# A nanobody interface with SdhE

The target is the FAD assembly factor SdhE from Gammaproteobacteria.

Target sequence: MSNTPANDGRLRWLLRRGMKELDVLMERYYASRFAQAPVEEKAAFLRLVTLAEDPDIWAWVMGHEAVPAEYEALIEQLRIHR

Starting nanobody binder, numbered sequentially along the chain: QVQLQESGGGLVQAGESLRLSCAASGGTSDIVAMGWFRQAPGKEREFVASIIIVLGMSYAMDFVKGRFTISRDNSKNTLYLQMNSLKPEDTAVYYCAAMSESDEGGRIGRFKYWGQGTQVTVSS

Predicted structure:
């Protein structure tokens, strides 16, 4: 059985953005990439889910705004795991 | 409601160490993450470090990497910030903050609860 954020209510809450497209992106990244990600990318993900605003994340993922340097590698991975 | 109280601030000389504590009370079972922010005079409050409790992981900003260590005790009600090799640039009010699973306010993924802050002053 896939052990996704759905089995950890508090983890699921942390990853949930309230926007379905972002909810899916966060869950897929965490399930498929996070464990294998480099330390700096893991740190960027934790910063993103705790500090970044949904409109900014969406604008970065969709290419509507320039991605801050600290998030470039992470946003590329989020785009891949769409 | 989650309540946070910082302690351990003070005046130290550059190169010295200081340990900040943050005691959490009220609704602590719902806390998802705890962290430290700081605000220097005339500047915006900035993130320093956090522990994501549900993952057992911590992260910190590059400007303090290797010098500051965030930790939590076994009771999981007290957050610490061990600050080593302090520089005058670290002078700020340090705030403890927490994220809680709460329906109030409707915010997602944000630090909602804040302490009153503790002053750290590093003289050269």
């Amino acid at each position: 059985m896939s052990n996704t954020p759905a089995n950890d209510g508090r983890l699921r809450w942390l990853l949930r953005r309230g926007m379905k497209e972002l909810d899916v992106l966060m869950e897929r990244y965490y399930a498929s990439r996070f464990a294998q990600a480099p330390v700096e990318e893991k740190a960027a993900f934790l910063r993103l889910v705790t500090l970044a605003e949904d409109p900014d994340i969406w604008a970065w993922v969709m290419g509507h705004e320039a991605v801050p340097a600290e998030y470039e590698a992470l946003i590329e991975q989020l785009r891949i795991h769409r | 409601q989650v309540q946070l109280q910082e302690s351990g601030g003070g005046l130290v000389q550059a190169g010295e160490s200081l340990r900040l504590s943050c005691a959490a009370s009220g609704g602590t079972s719902d806390i998802v993450a705890m962290g430290w922010f700081r605000q220097a005079p005339g500047k915006e409050r900035e993130f320093v470090a956090s522990i994501i409790i549900v993952l057992g992981m911590s992260y910190a900003m590059d400007f303090v990497k290797g010098r500051f260590t965030i930790s939590r005790d076994n009771s999981k009600n007290t957050l610490y910030l061990q600050m080593n090799s302090l520089k005058p640039e670290d002078t700020a009010v340090y705030y403890c903050a927490a994220m809680s699973e709460s329906d109030e306010g409707g915010r997602i993924g944000r630090f909602k609860y804040w302490g009153q802050g503790t002053q750290v002053t590093v003289s050269s």

All structures and binding effects here are model predictions, and none is an experimental finding.

## CDR2 and CDR3 against the target's helices

The first variant gives the binder tryptophan in place of Val54 in CDR2 and asparagine in place of Arg110 in CDR3. The predicted outcome for engagement of the target is a loss. Val54 originally rests against target Arg10, and Arg110 forms a salt bridge with target Glu53. The variant has no reliable bound structure, so added bulk and lost charge are only possible causes. The starting design remains the incumbent, the best so far and the basis for the next variant.

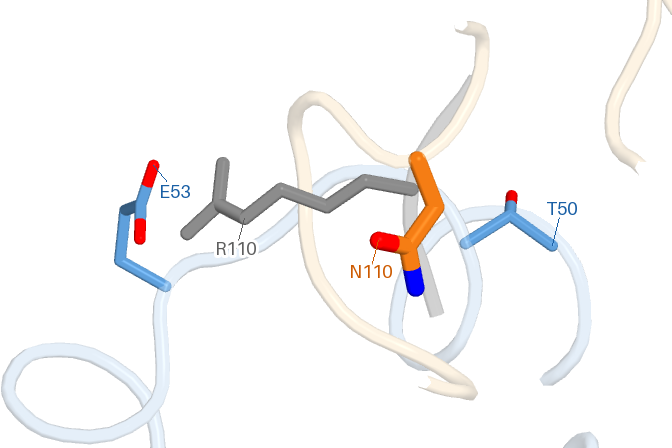
Asparagine (orange) in place of binder Arg110 (gray), with target Thr50 and Glu53 (blue). Dashes in these pictures mark polar contacts in a single prediction; the discussion ignores those that don't recur across predictions.

With glutamate in place of Leu55 and phenylalanine in place of Tyr59, both in CDR2, binding is predicted to deteriorate. In the incumbent, Leu55 touches target Tyr30, while Tyr59 lies along target Leu46 and Arg47 and hydrogen-bonds to target Thr50. The variant cannot be placed with confidence. Putting charge into a nonpolar contact could be costly, as could removing the tyrosine hydroxyl.

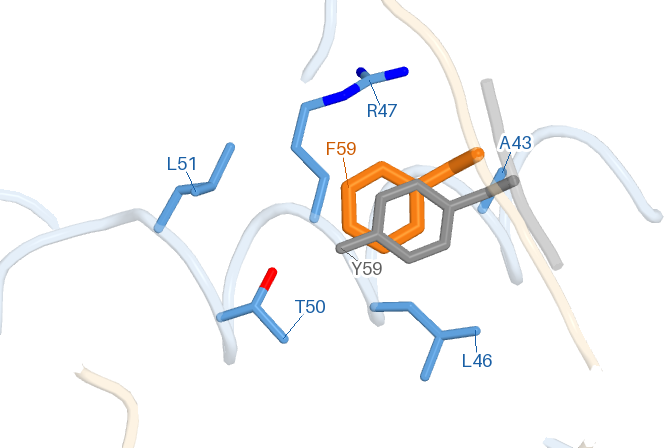
Phenylalanine in place of binder Tyr59, with target Leu46, Arg47 and Thr50.

Putting isoleucine in place of Leu55 in CDR2 and tyrosine in place of Phe111 in CDR3 helps predicted binding. Position 55 trades target Tyr30 for target Phe34 and Leu46, a hydrophobic patch that may suit isoleucine's branching, while Tyr111 keeps the contact with target Leu51. Neither replacement can be credited alone. This variant becomes the incumbent, and in it binder Arg110 hydrogen-bonds to the target backbone instead of pairing with target Glu53.

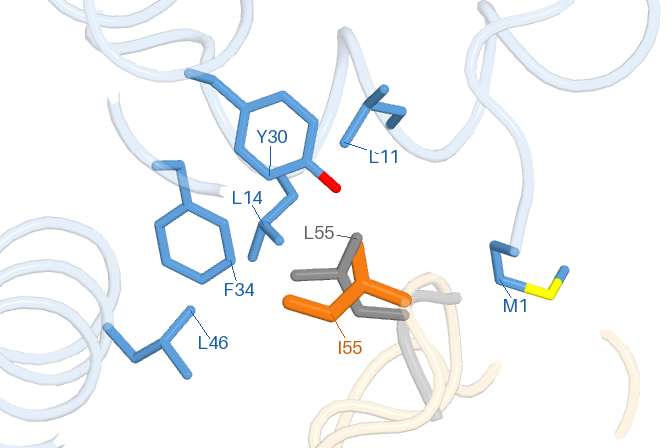
Isoleucine in place of binder Leu55, with target Tyr30, Phe34 and Leu46.

## The binder loops around target Trp13

Next come aspartate in place of Ser100 and threonine in place of Arg110, both in CDR3. The computed outcome is a large loss of binding, with no dependable pose. Ser100 only grazes target Trp13, but Arg110 hydrogen-bonds to the backbone of target Trp13, Leu14 and Val49 and leans on target Trp13 and Thr50. Threonine is probably too short to span that network, though the aspartate's charge may also matter.

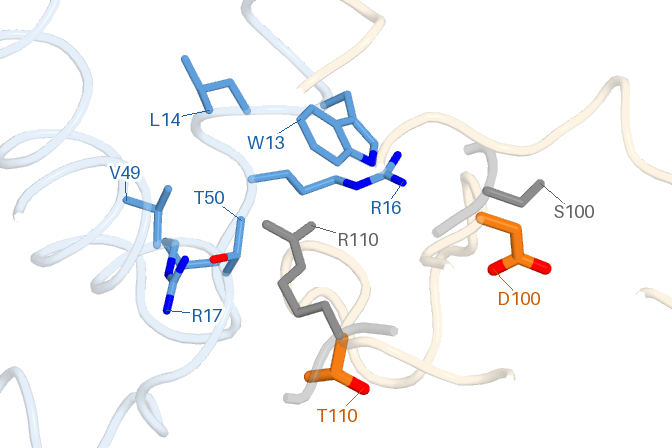
Threonine in place of binder Arg110 and aspartate in place of Ser100, with target Trp13, Leu14, Val49 and Thr50.

For the variant with leucine in place of Val32 in CDR1 and alanine in place of Ile55 in CDR2, modelled binding deteriorates sharply. Val32 sits against target Trp13, where a longer side chain might crowd the ring. Alanine, conversely, would probably fall short of target Phe34 and Leu46. Without a trustworthy structure for the variant, both explanations remain inferences.

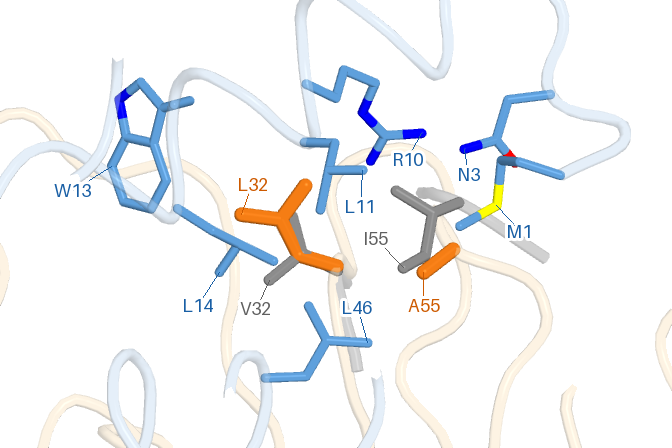
Alanine in place of binder Ile55 and leucine in place of Val32, with target Trp13, Leu14 and Leu46.

Placing proline in place of Asp103 and leucine in place of Glu104 badly hurts predicted binding. Both original CDR3 residues merely brush target Trp13, and the variant finds no convincing pose, so direct contacts do not explain the loss. Restricting the backbone and removing two acidic groups may change the loop's shape.

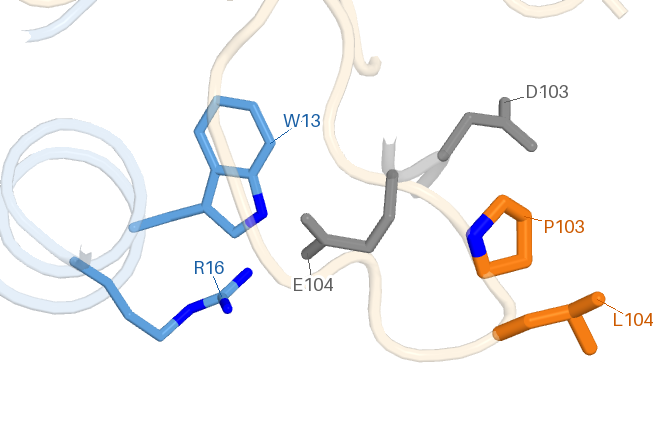
Leucine in place of binder Glu104 and proline in place of Asp103, overlaid on the incumbent's pose, with target Trp13 and Arg16.

With valine in place of Ile53 in CDR2 and threonine in place of Ser100 in CDR3, the expected outcome for engagement is a loss. Position 53 has no lasting target contact either way, and position 100 still skims target Trp13. The differences appear elsewhere: binder Val32 and Met99 lose target Trp13, and binder Ile55 loses target Phe34, although binder Ser29 gains a backbone hydrogen bond to target Arg10. Even conservative replacements can apparently shift the residues that do the binding.

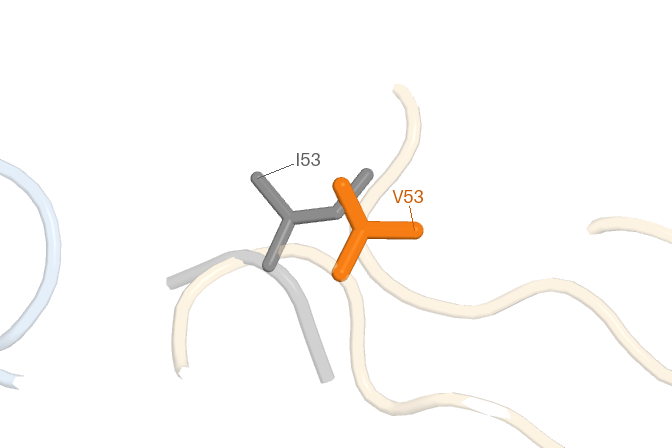
Valine in place of binder Ile53, with no target residue near enough to show.

Given aspartate in place of Ser29 in CDR1 and glutamine in place of Met99 in CDR3, binding is predicted to deteriorate greatly. Ser29 hardly reaches target Arg10, whereas Met99 nestles against target Trp13 and Thr50. Glutamine is about as long as methionine, but its polar amide may suit that surface poorly. The variant's placement is uncertain, and the aspartate could share the blame.

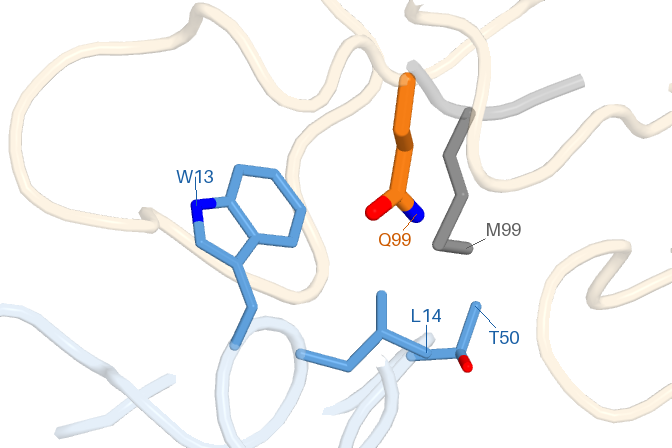
Glutamine in place of binder Met99, with target Trp13, Leu14 and Thr50.

## CDR3 and the target backbone

Introducing tryptophan in place of Ile53 in CDR2 and asparagine in place of Arg110 in CDR3 severely hurts computed binding. Ile53 makes no sustained target contact, but a large ring there could disturb its loop. Asparagine can donate hydrogen bonds, yet probably lacks arginine's reach to the target backbone. No credible pose emerges to distinguish these possibilities.

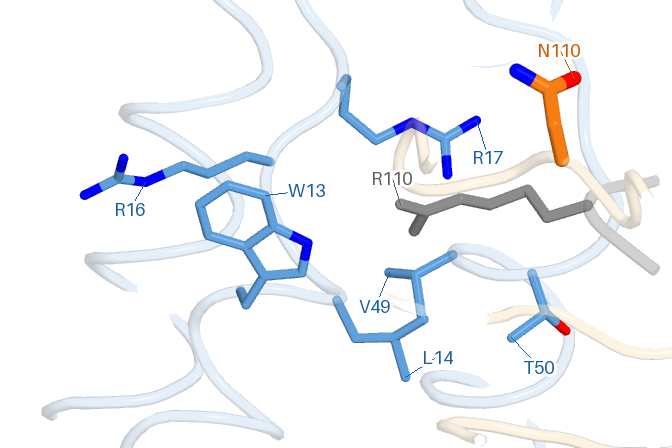
Asparagine in place of binder Arg110, with target Trp13, Leu14, Val49 and Thr50.

Another CDR3 variant has methionine in place of Ser100 and lysine in place of Arg110. The predicted result is a large loss of engagement, leaving the complex poorly defined. Lysine keeps the positive charge, but its single amine cannot donate hydrogen bonds in the same pattern as arginine's flat guanidinium group. That may matter at the target backbone, as may methionine's bulk beside target Trp13.

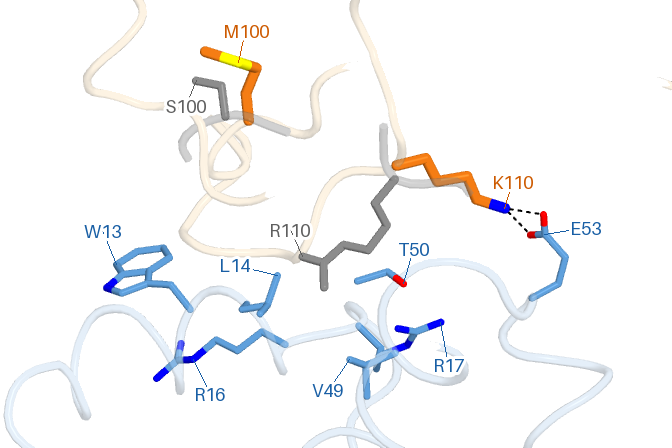
Lysine in place of binder Arg110 and methionine in place of Ser100, with target Trp13, Leu14 and Val49.

For histidine in place of Tyr59 in CDR2 and lysine in place of Arg110 in CDR3, modelled binding deteriorates steeply, again without a reliable pose. In the incumbent, Tyr59 covers target Ala43, Leu46 and Arg47, which a smaller ring may do less well. Lysine has now fared badly with two different partners, suggesting that charge alone is insufficient at position 110.

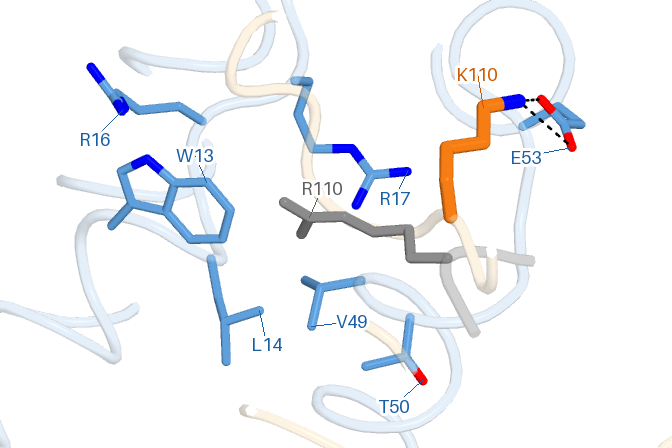
Lysine in place of binder Arg110, with target Trp13, Arg17, Val49 and Thr50.

## From CDR1 to the helix carrying target Leu46

The change to tyrosine in place of Ile31 in CDR1 and alanine in place of Gly56 in CDR2 is roughly neutral for predicted binding. Position 31 hydrogen-bonds to target Arg10 through its backbone, which likely explains why the bond survives a new side chain. Position 56 has no persistent target contact before or after. The incumbent stays.

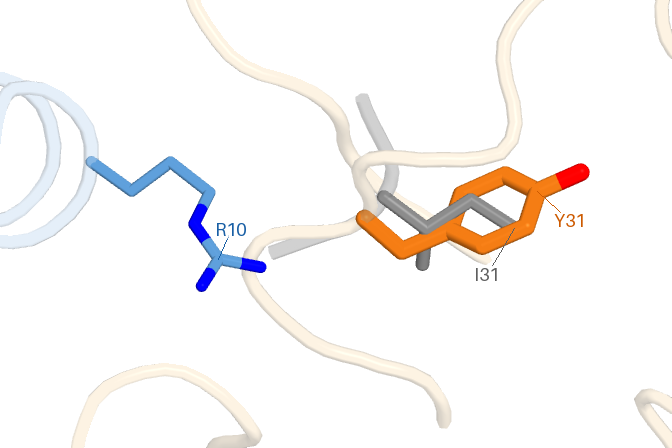
Tyrosine in place of binder Ile31, with target Arg10.

With phenylalanine in place of Met57 in CDR2 and proline in place of Glu101 in CDR3, the computed outcome for engagement is an improvement. Phe57 keeps methionine's contacts with target Lys42 and Leu46 but gives up target Phe34. Pro101 stays against target Trp13 but loses glutamate's contact and salt bridge with target Arg10. These contacts do not explain the gain; perhaps the more rigid residues cost less to immobilize. Both replacements are carried forward.

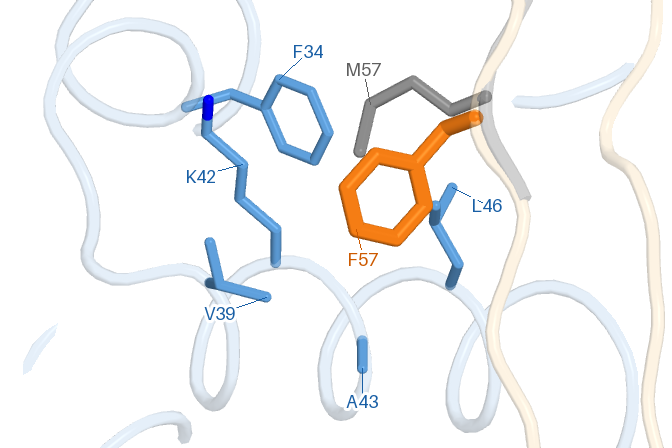
Phenylalanine in place of binder Met57, with target Phe34, Lys42 and Leu46.

For the variant with glutamate in place of Tyr59 in CDR2 and serine in place of Asp103 in CDR3, binding is predicted to improve. Glu59 lets go of target Leu46, still touches target Ala43 and Arg47, and forms a salt bridge with that arginine. Position 103 loses its faint contact with target Trp13, while binder Phe57 now reaches target Val39. The charge pair is a plausible cause, although its effect is not isolated. This variant becomes the incumbent.

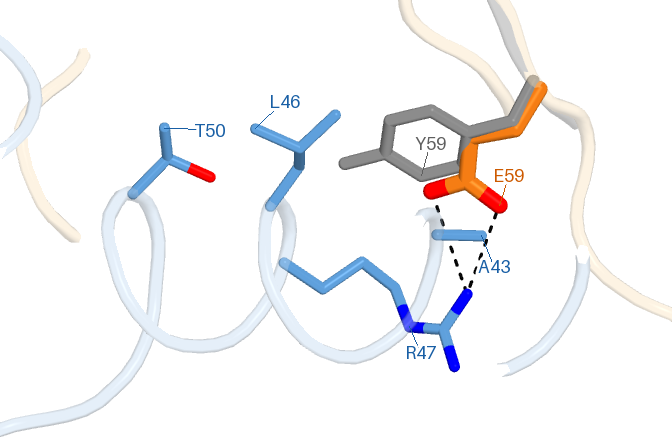
Glutamate in place of binder Tyr59, with target Ala43, Leu46 and Arg47.

Restoring leucine in place of Ile55 in CDR2 and phenylalanine in place of Tyr111 in CDR3 hurts modelled binding. Leu55 retains target Leu46 but exchanges target Phe34 for target Leu11 and Tyr30, and Phe111 still meets target Leu51. The isoleucine and tyrosine pair is thus favored in two backgrounds and stays. Reaching target Phe34 may be the reason, though the tyrosine hydroxyl could also contribute.

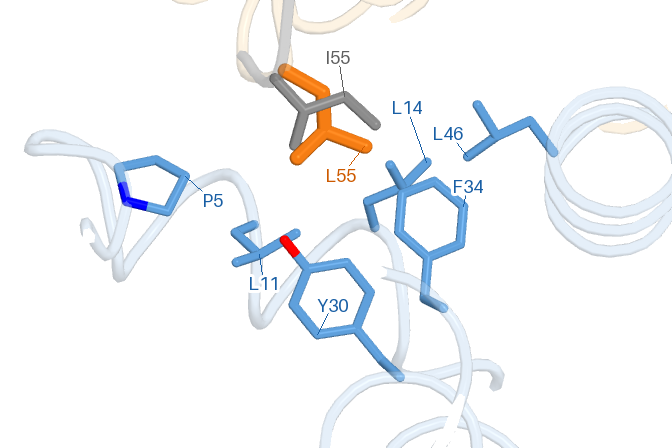
Leucine in place of binder Ile55, with target Leu11, Tyr30, Phe34 and Leu46.

## Around target Arg10

The next variant has glutamine in place of Asp30 in CDR1 and proline in place of Ser100 in CDR3. The expected outcome is a large loss of binding. Asp30 only brushes target Arg10, as Ser100 does target Trp13, so contacts explain little, and the variant has no settled pose. Proline may distort CDR3, or removing the acid may weaken attraction to the arginine.

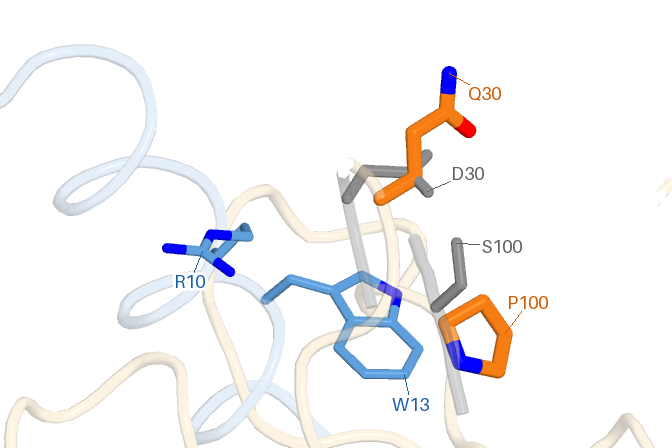
Glutamine in place of binder Asp30 and proline in place of Ser100, overlaid on the incumbent's pose, with target Arg10 and Trp13.

With alanine in place of Asp30 in CDR1 and asparagine in place of Val54 in CDR2, predicted binding deteriorates sharply. Val54 fits against target Arg10 and Leu11, where a polar amide might shed water without finding a hydrogen-bond partner. The variant cannot be positioned reliably, and because it too removes Asp30, that loss remains a candidate.

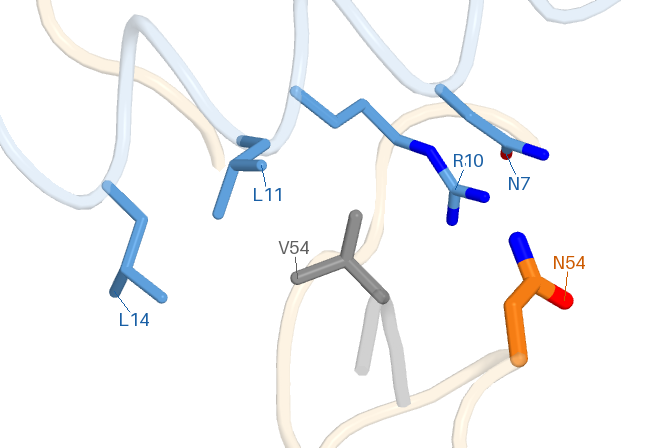
Asparagine in place of binder Val54, overlaid on the incumbent's pose, with target Arg10, Leu11 and Leu14.

## The surfaces facing binder positions 57 and 110

Putting alanine in place of Phe57 in CDR2 and tyrosine in place of Arg110 in CDR3 greatly hurts computed binding. In the incumbent, Phe57 spans target Val39, Lys42, Ala43 and Leu46, and the hydrogen bonds of Arg110 also extend to the backbone of target Arg16. No firm pose emerges, but a methyl group is unlikely to cover that helical surface, or a phenol to reproduce those bonds.

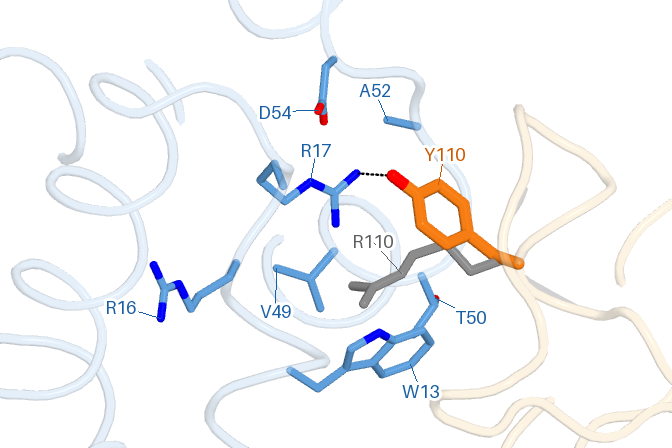
Tyrosine in place of binder Arg110, with target Trp13, Arg16, Val49 and Thr50.

For methionine in place of Phe57 and phenylalanine in place of Arg110, the predicted outcome for engagement is a large loss, with the binder's placement uncertain. Methionine at 57 touches target Leu46 in earlier incumbents, so suspicion falls mainly, though not conclusively, on position 110. A phenyl ring could lie against target Trp13 but cannot supply arginine's hydrogen bonds. The incumbent stands.

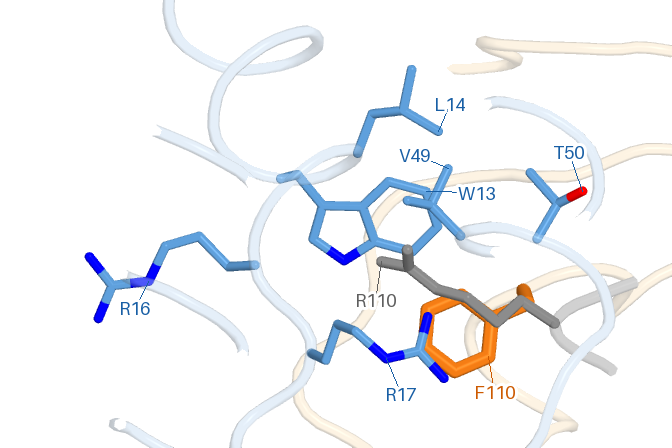
Phenylalanine in place of binder Arg110, overlaid on the incumbent's pose, with target Trp13, Leu14, Arg16 and Val49.

## The whole interface

The best design carries Ile55, Phe57, Glu59, Pro101, Ser103 and Tyr111. It is predicted to bind far better than the starting nanobody, and its interface is modelled with confidence.

Final sequence: QVQLQESGGGLVQAGESLRLSCAASGGTSDIVAMGWFRQAPGKEREFVASIIIVIGFSEAMDFVKGRFTISRDNSKNTLYLQMNSLKPEDTAVYYCAAMSPSSEGGRIGRYKYWGQGTQVTVSS

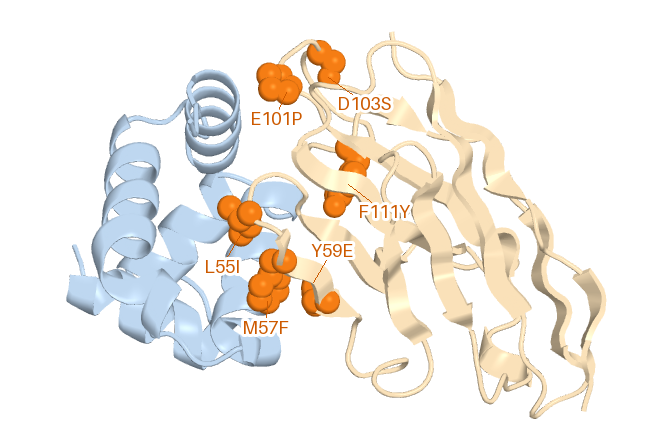
The final complex, with the target pale blue, the binder pale orange and side chains that differ from the start as orange spheres.

The predictions favor a binder that covers SdhE's helical surface with well-fitted, largely nonpolar side chains. In CDR2, that means Ile52 and Ile55 on target Leu46, with Ile55 also reaching target Phe34, along with Val54 at target Arg10 and Leu11 and aromatic Phe57 along the helix. Binder Val32, Met99 and Pro101 surround target Trp13, while binder Tyr111 and framework Phe37 and Phe47 meet target Leu51.

Among polar contacts, the predictions favor an acid at binder position 59, opposite target Arg47, and arginine at 110 to hydrogen-bond with the target backbone, despite the like charge of nearby target Arg17. Every variant that replaces Arg110 fares worse, even with lysine.

The predictions also discourage shrinking binder positions 55 or 57 to alanine, making 54, 55 or 99 polar, and assuming that residues with little contact, such as Asp30, Ile53 and Ser100, are free to change. Because every variant carries two replacements, each single-position preference remains an inference.